Designing a nanobody against a Phenylobacterium phytanoyl-CoA dioxygenase family protein

How can one binder satisfy both greasy and charged surfaces? This site, on a phytanoyl-CoA dioxygenase family protein from Phenylobacterium sp., sets hydrophobic loop residues beside helical lysines and arginine. Covering the former releases water, while covering the latter is costly unless polar partners replace that water.

Target sequence: MAAQCSFSAPDGLSRPRLLWSLPAILWHTDVPRAPQAGCPGVQVFTFLSPVGPGAGGTLVAAGSHRLLNDEGELRSKAIKARLRALPPFARLMDPAHPDRPAAPGPLGEADGVPIEVVELTGAPGDLLLMDMRALHTAAPNASAAPRLMMTWRFLGEG

Starting nanobody: QVQLVESGGGLVQAGGSLRLSCAASGRTLSISLAGWFRQAPGKEREFVAVVLVANDDEDYAHSVKGRFTISRDNAKNTVYLQMNSLKPEDTAVYYCAVSLGHPHIDNIQYWGQGTQVTVSS

Backbone model:
Amino acid sequence: MAAQCSFSAPDGLSRPRLLWSLPAILWHTDVPRAPQAGCPGVQVFTFLSPVGPGAGGTLVAAGSHRLLNDEGELRSKAIKARLRALPPFARLMDPAHPDRPAAPGPLGEADGVPIEVVELTGAPGDLLLMDMRALHTAAPNASAAPRLMMTWRFLGEG
Amino acid sequence: QVQLVESGGGLVQAGGSLRLSCAASGRTLSISLAGWFRQAPGKEREFVAVVLVANDDEDYAHSVKGRFTISRDNAKNTVYLQMNSLKPEDTAVYYCAVSLGHPHIDNIQYWGQGTQVTVSS
């Protein structure tokens, strides 16, 4: 089990507050680099502070894990390359795409799977479970308060 | 406190290559993201390339994808930008940048002083 604590400040000492925008980059997975056969594991998020909409909660492309049930490479670079060829992810990951969504929500279907960008929000002590194959990214914290979250990974052994 | 020192800029002909380096020192263990930005005269600073420390995933601006490669040397606390097939449009001051904790390009806390790259026709 590996645990991480992350902190996101709402602004810097001399900067104005960040405007929230839907990230186009650094969509990734945290699957270990070693080749994988079978289930990679589960990533768990918990909140140490209240995290509302726009407050820097992790963004997840819900459904993306369902596109990765074959025997393909599970490392982040390879997954990103495969998914970028599919229209919902091509729109998400191209900041200049004319039909790119501005906010979390449905992206459409890829290979019959509905894909939706979900912002993780919650109260201190809430737990969120995510398949480690799910594509996700950090989001800006446009709120007035720091964001405190912890994550854990529980690796499957087959 | 993190200090960033860029090197490798200069004048190069179109089609040429340059390799930029950024050495990080100080409290570097908290660095979650490292990257490169650039600012051409009269333009806003723009994202060029970035790498996540935790998993080495990387991303690029569409204008440089396929020509530029970001990399890291963990032992030297150094991040590199290999710039190939340079175009006059790549002329800019290039800045090394890092984020601590929250790994987002809108959460950059430390910037280098910048290094000039000039690409002549």

All structures and outcomes here come from computation, not measurement, and real binding may differ. Numbering runs sequentially along each chain, without an antibody numbering scheme. Every edit is made in the nanobody, on the working design, meaning the best so far.

1. Problem: What follows from serine in place of Asp56 and glutamate in place of Asp59, both in CDR2? Solution: The pair is predicted to be neutral, and the starting design stays. Ser56 gives up a salt bridge to target Arg33. Glu59 loses one to target Arg84 but keeps another to Lys80, along with a hydrogen bond to the Leu26 backbone. Both arginine bridges seem dispensable.

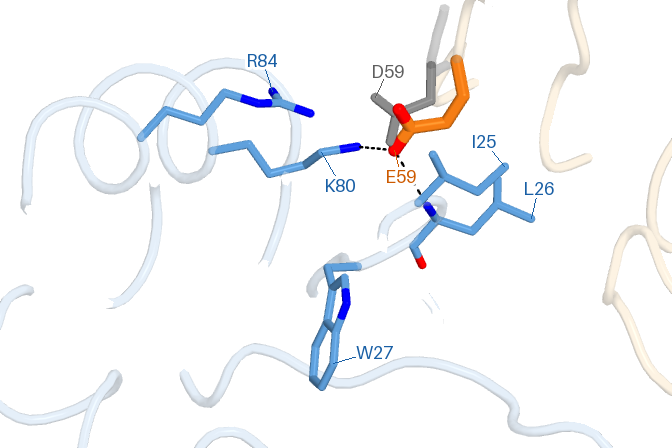
Glutamate in place of Asp59 near target Leu26, Lys80 and Arg84, with the old side chain gray, the new one orange and target residues blue. These views use one predicted model apiece and draw its polar contacts as dashes; some don't hold up in repeat predictions, and the text doesn't count them.

2. Problem: How does CDR2 take phenylalanine in place of Leu52 and glutamine in place of Asp56? Solution: Predicted binding is weaker, and neither edit is kept. Leu52 rests against target Leu26 and His28, whereas Phe52 reaches only Leu26. Gln56 merely grazes target Arg33 and Lys77, and the nanobody shifts on the site.

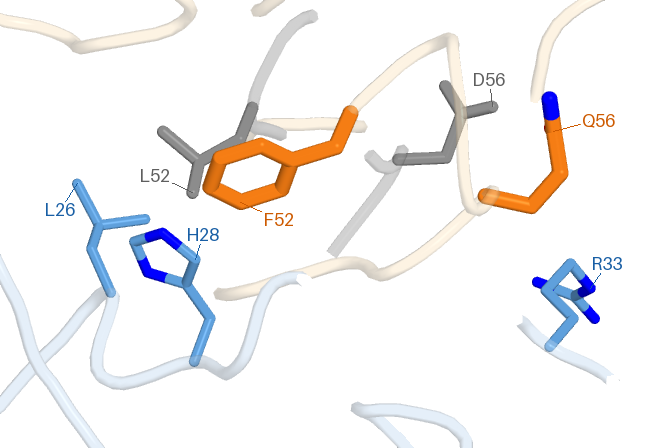
Phenylalanine in place of Leu52 and glutamine in place of Asp56, with target Leu26, His28 and Arg33.

3. Problem: What about lysine in place of Glu58 in CDR2, with tyrosine in place of Ile108 in CDR3? Solution: The variant is predicted to bind far worse and is dropped. No reliable complex emerges. Glu58 pairs with target Lys77, while Ile108 has no steady contact, so charge repulsion is a plausible but unisolated cause.

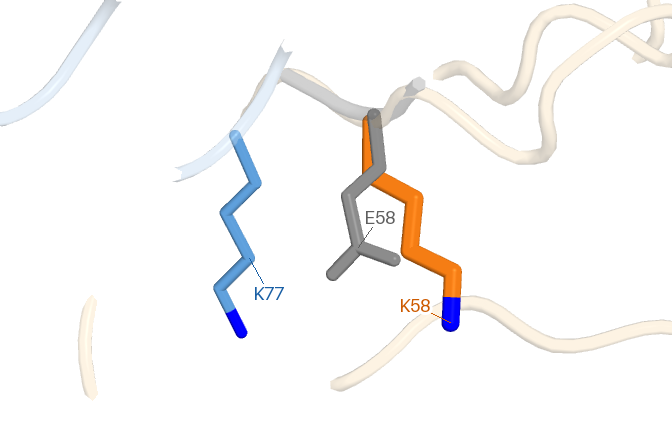
Lysine in place of Glu58, with target Lys77.

4. Problem: Suppose phenylalanine in place of Leu52 accompanies glutamate in place of Asp59? Solution: This is predicted to be deleterious and is set aside. Phe52 touches target Leu26 and His28, but the nanobody's Val50 loses Leu26, and Glu59 again lacks the Arg84 bridge. Since Glu59 was tolerated earlier and both Phe52 variants suffer, the ring may be too bulky here.

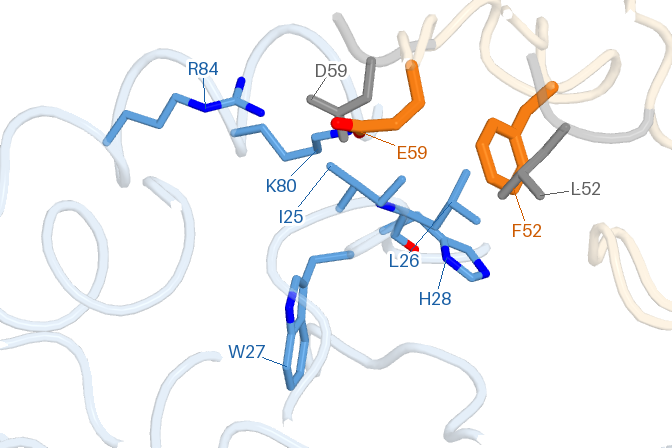
Glutamate in place of Asp59 and phenylalanine in place of Leu52, with target Leu26, His28, Lys80 and Arg84.

5. Problem: What does serine in place of His104 do in CDR3? Solution: Predicted binding is stronger, and this becomes the working design. Histidine lies against target Ala138, Ala139 and Pro140; serine only brushes the alanines, while the nanobody's Asp106 now meets Pro140. A smaller side chain may let the loop settle more comfortably.

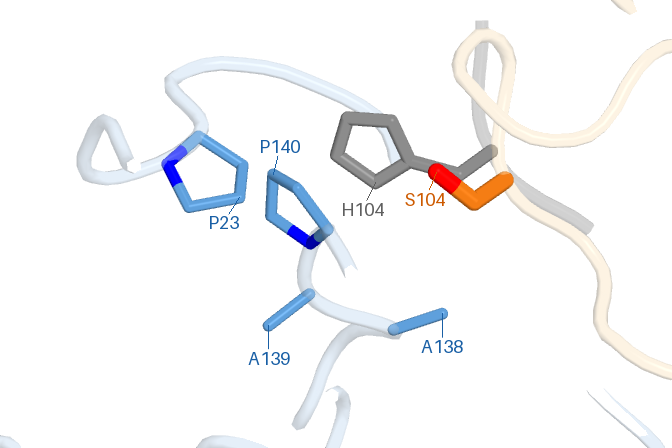
Serine in place of His104, with target Ala138, Ala139 and Pro140.

6. Problem: How does tyrosine in place of Leu33 fare in CDR1? Solution: It is predicted to bind worse, so leucine stays. Leucine hardly reaches target Leu26, while tyrosine contacts both Leu26 and Ala138. However, the nanobody moves, and its His102 loses hydrogen bonds to target Arg147 and the Ala139 backbone. The added packing apparently costs more than it returns.

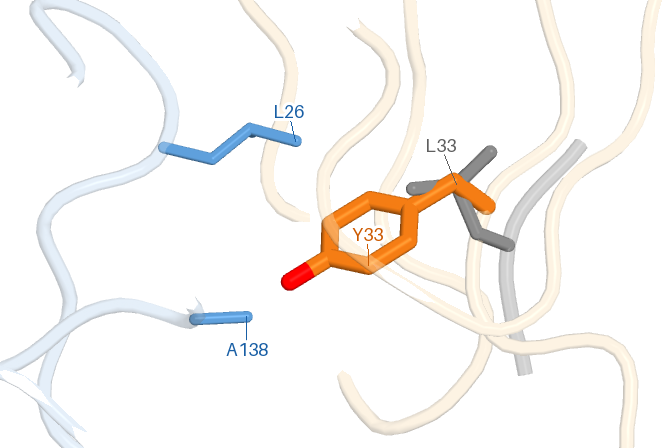
Tyrosine in place of Leu33, with target Leu26 and Ala138.

7. Problem: What comes of isoleucine in place of Leu52 and asparagine in place of Ala54, in CDR2? Solution: Together they are predicted to be beneficial, and both are carried forward. Ile52 retains target Leu26 and His28, and Asn54 grazes target Arg153, where alanine had no steady partner. The nanobody's Leu33 and Asn55 gain packing with target Leu26 and Ser76 respectively, though CDR3 sheds some contacts. Neither edit can claim the credit alone.

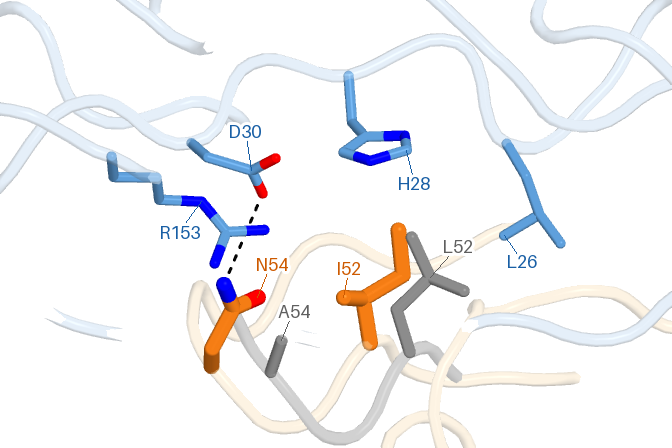
Isoleucine in place of Leu52 and asparagine in place of Ala54, with target Leu26, His28, Asp30 and Arg153.

8. Problem: What happens with tyrosine in place of Asp59 and, in CDR3, phenylalanine in place of Asn107? Solution: Predicted binding is much weaker, and the working design stands. Tyr59 hydrogen-bonds to target Lys80 and the Trp27 backbone but forms none of aspartate's salt bridges. Phe107 trades hydrogen bonds to the target's Phe7 and Ala9 backbone for packing. Either loss of polar pairing could matter.

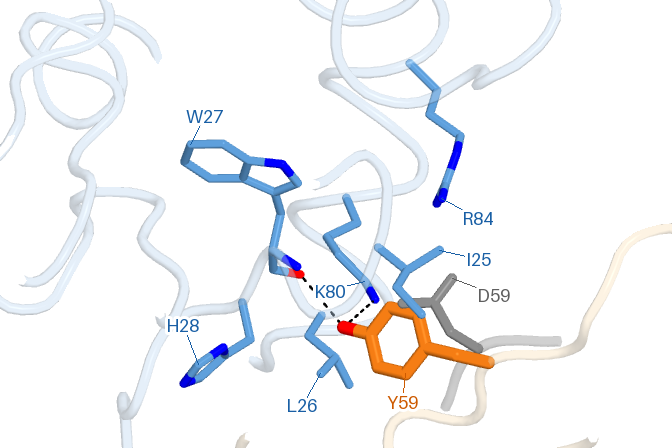
Tyrosine in place of Asp59, with target Leu26, Trp27, Lys80 and Arg84.

9. Problem: And arginine in place of Leu33, with aspartate in place of Asn55 in CDR2? Solution: The pair is predicted to be strongly deleterious and is discarded. With no dependable pose, only the old contacts offer clues. Leu33 lies on target Leu26, an awkward neighbor for a charge. Asn55 hydrogen-bonds to the target's Thr29 backbone, and aspartate could not replace its amide as a donor.

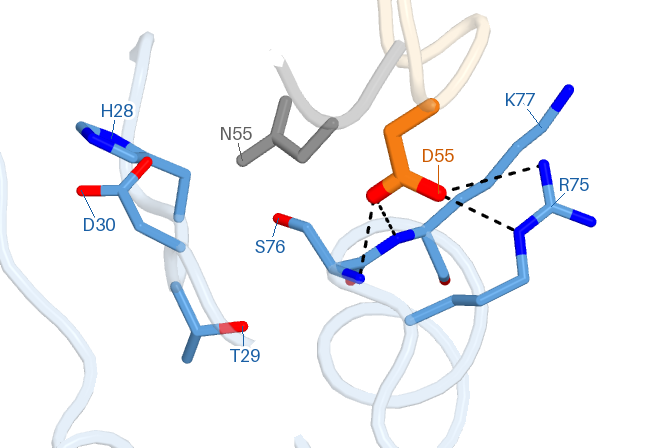
Aspartate in place of Asn55, with target Thr29, Asp30 and Ser76.

10. Problem: What is the effect of serine in place of Asp57 in CDR2 and tyrosine in place of His102 in CDR3? Solution: The variant is predicted to bind worse and is not kept. Ser57 reduces a salt bridge with target Lys80 to a hydrogen bond and loses Ser76. Tyr102 adds hydrogen bonds to target Arg147 and the Gly56 and Ala139 backbone, but these may not repay the missing charge.

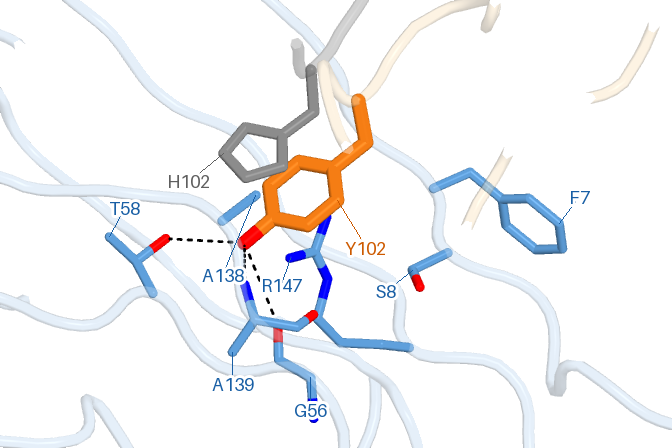
Tyrosine in place of His102, with target Gly56, Ala138, Ala139 and Arg147.

11. Problem: How does the site respond to leucine in place of Asp57 and isoleucine in place of Asp59? Solution: Predicted binding is far weaker, so both aspartates remain. The variant finds no convincing placement. Both carboxylates pair with target Lys80, and hydrocarbon side chains would presumably leave that charge without a partner.

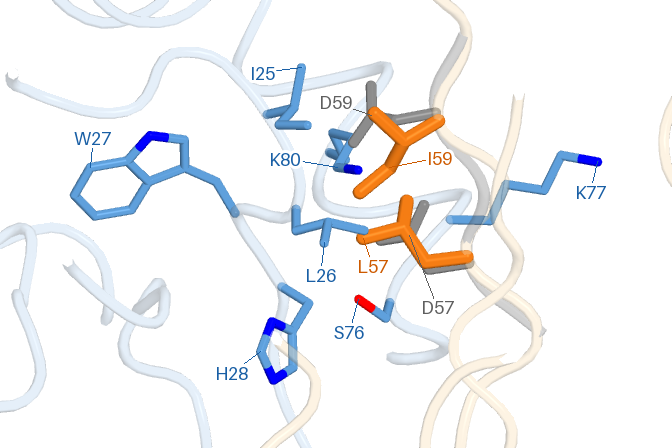
Leucine in place of Asp57 and isoleucine in place of Asp59, laid onto the earlier design's pose near target Leu26, Ser76 and Lys80.

12. Problem: What about methionine in place of Ala34 in CDR1, with aspartate in place of Glu58? Solution: This variant is predicted to bind better and becomes the working design. Asp58 preserves the salt bridge to target Lys77 and adds a backbone hydrogen bond with Lys80. The shorter acid may fit the helix more closely. Position 34 has no steady target contact before or after, though an indirect contribution remains possible.

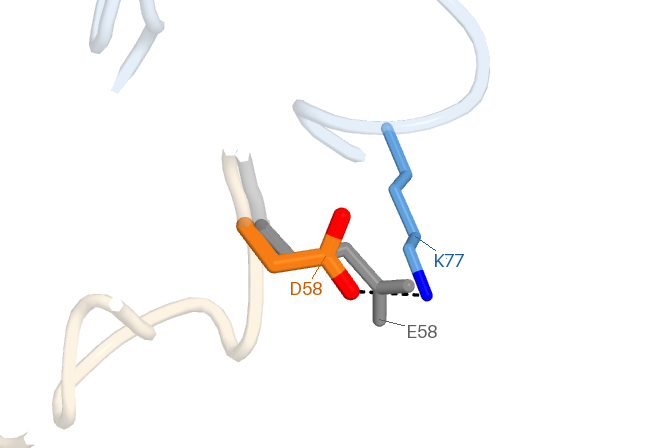
Aspartate in place of Glu58, with target Lys77.

13. Problem: What results from methionine in place of Val50 in CDR2 and isoleucine in place of Pro103 in CDR3? Solution: The edits are predicted to be neutral and are left behind. Met50 loosens valine's contact with target Leu26, while Ile103 packs against target His28, which proline only skims. The nanobody's Asn54 also loses a hydrogen bond that it makes to target Asp30 in the working design. Gains and losses may cancel.

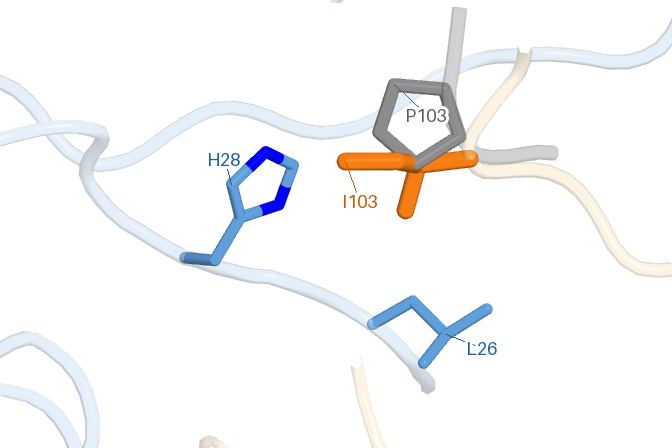
Isoleucine in place of Pro103, with target Leu26 and His28.

14. Problem: Suppose we put leucine in place of Ile52 and phenylalanine in place of Asn54? Solution: Predicted binding is weaker, and the working design is unchanged. Leu52 still meets target Leu26 and His28, but the nanobody's Leu33 loses Leu26. Phe54 lies against target His28 and Asp30 without asparagine's hydrogen bond, and a nonpolar ring probably suits that carboxylate poorly.

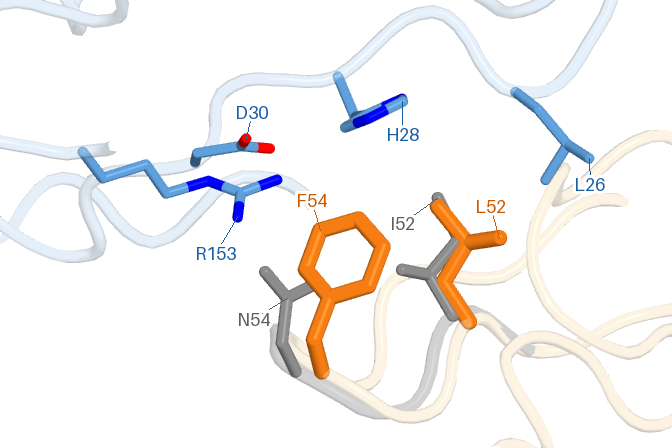
Leucine in place of Ile52 and phenylalanine in place of Asn54, with target Leu26, His28 and Asp30.

15. Problem: What follows from serine in place of Asp58 and tyrosine in place of Asp59? Solution: The variant is predicted to bind much worse and is dropped. Salt bridges from these positions to target Lys77 and Lys80 disappear. Ser58 has no steady partner, and Tyr59 again hydrogen-bonds to Lys80 and the Trp27 backbone. Neutral hydrogen bonds seem a poor substitute for charge here.

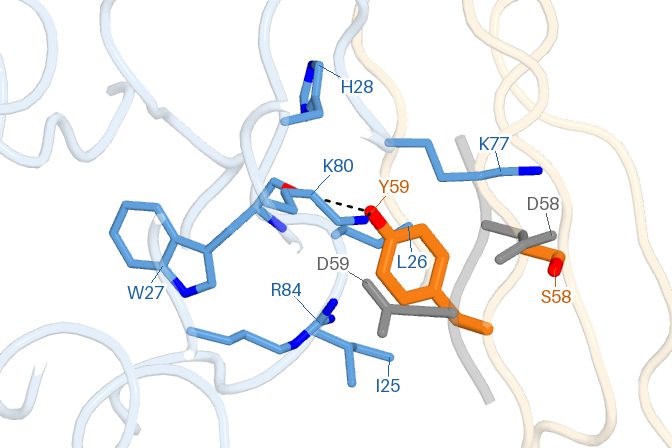
Serine in place of Asp58 and tyrosine in place of Asp59, with target Trp27, Lys77 and Lys80.

16. Problem: How does CDR3 take methionine in place of Ile105 and proline in place of Asp106? Solution: This is predicted to be strongly deleterious, and neither edit is kept. The nanobody repositions: residue 105 leaves target Ile25 for Arg147, Met149 and Thr151, and residue 106 leaves Pro140 for Leu13 and Ala138. Proline's constrained backbone may reshape the loop, though its effect is not isolated.

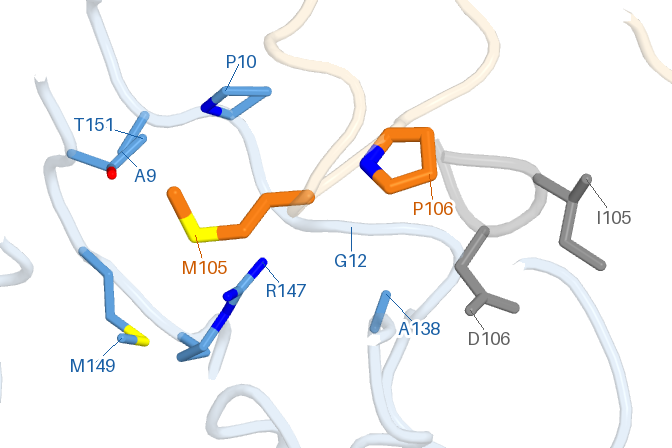
Methionine in place of Ile105 and proline in place of Asp106, with the old binder laid onto the new pose near target Ala138, Arg147 and Met149.

The best design is variant 12, which carries Met34, Ile52, Asn54, Asp58 and Ser104. It has a confidently modelled interface and is predicted to bind far better than the start.

Final nanobody: QVQLVESGGGLVQAGGSLRLSCAASGRTLSISLMGWFRQAPGKEREFVAVVIVNNDDDDYAHSVKGRFTISRDNAKNTVYLQMNSLKPEDTAVYYCAVSLGHPSIDNIQYWGQGTQVTVSS

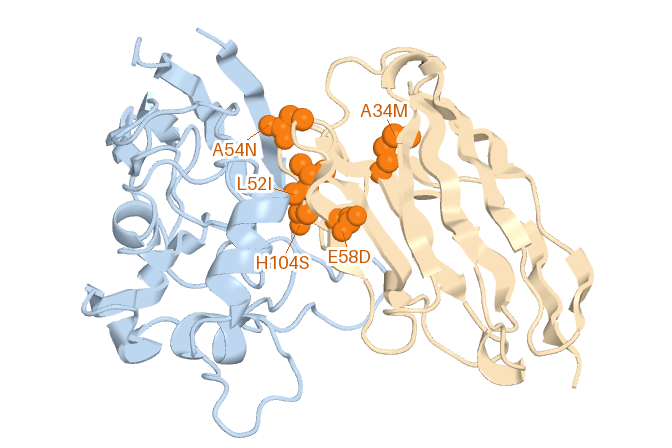
The final complex, with the target pale blue, the nanobody pale orange and side chains that differ from the start as orange spheres.

What, then, does this target want? The predictions favor acids at nanobody positions 57, 58 and 59, facing target Lys77 and Lys80, with aspartate at all three in the best design. They favor hydrophobic cover for target Ile25 and Leu26, supplied by the nanobody's Leu33, Phe47, Val50, Ile52 and Ile105. Asparagines at 54 and 55 offer hydrogen bonds to target Asp30 and the Thr29 backbone. In CDR3, a small serine at 104 is preferred, with His102 and Asp106 meeting the target's Ala138–Pro140 stretch.

The predictions discourage removing or reversing the charges at 57–59, and placing aromatic rings at 33 or 52. Variants with phenylalanine at 54 or proline at 106 also fare poorly, though, like most of these lessons, that rests on paired edits.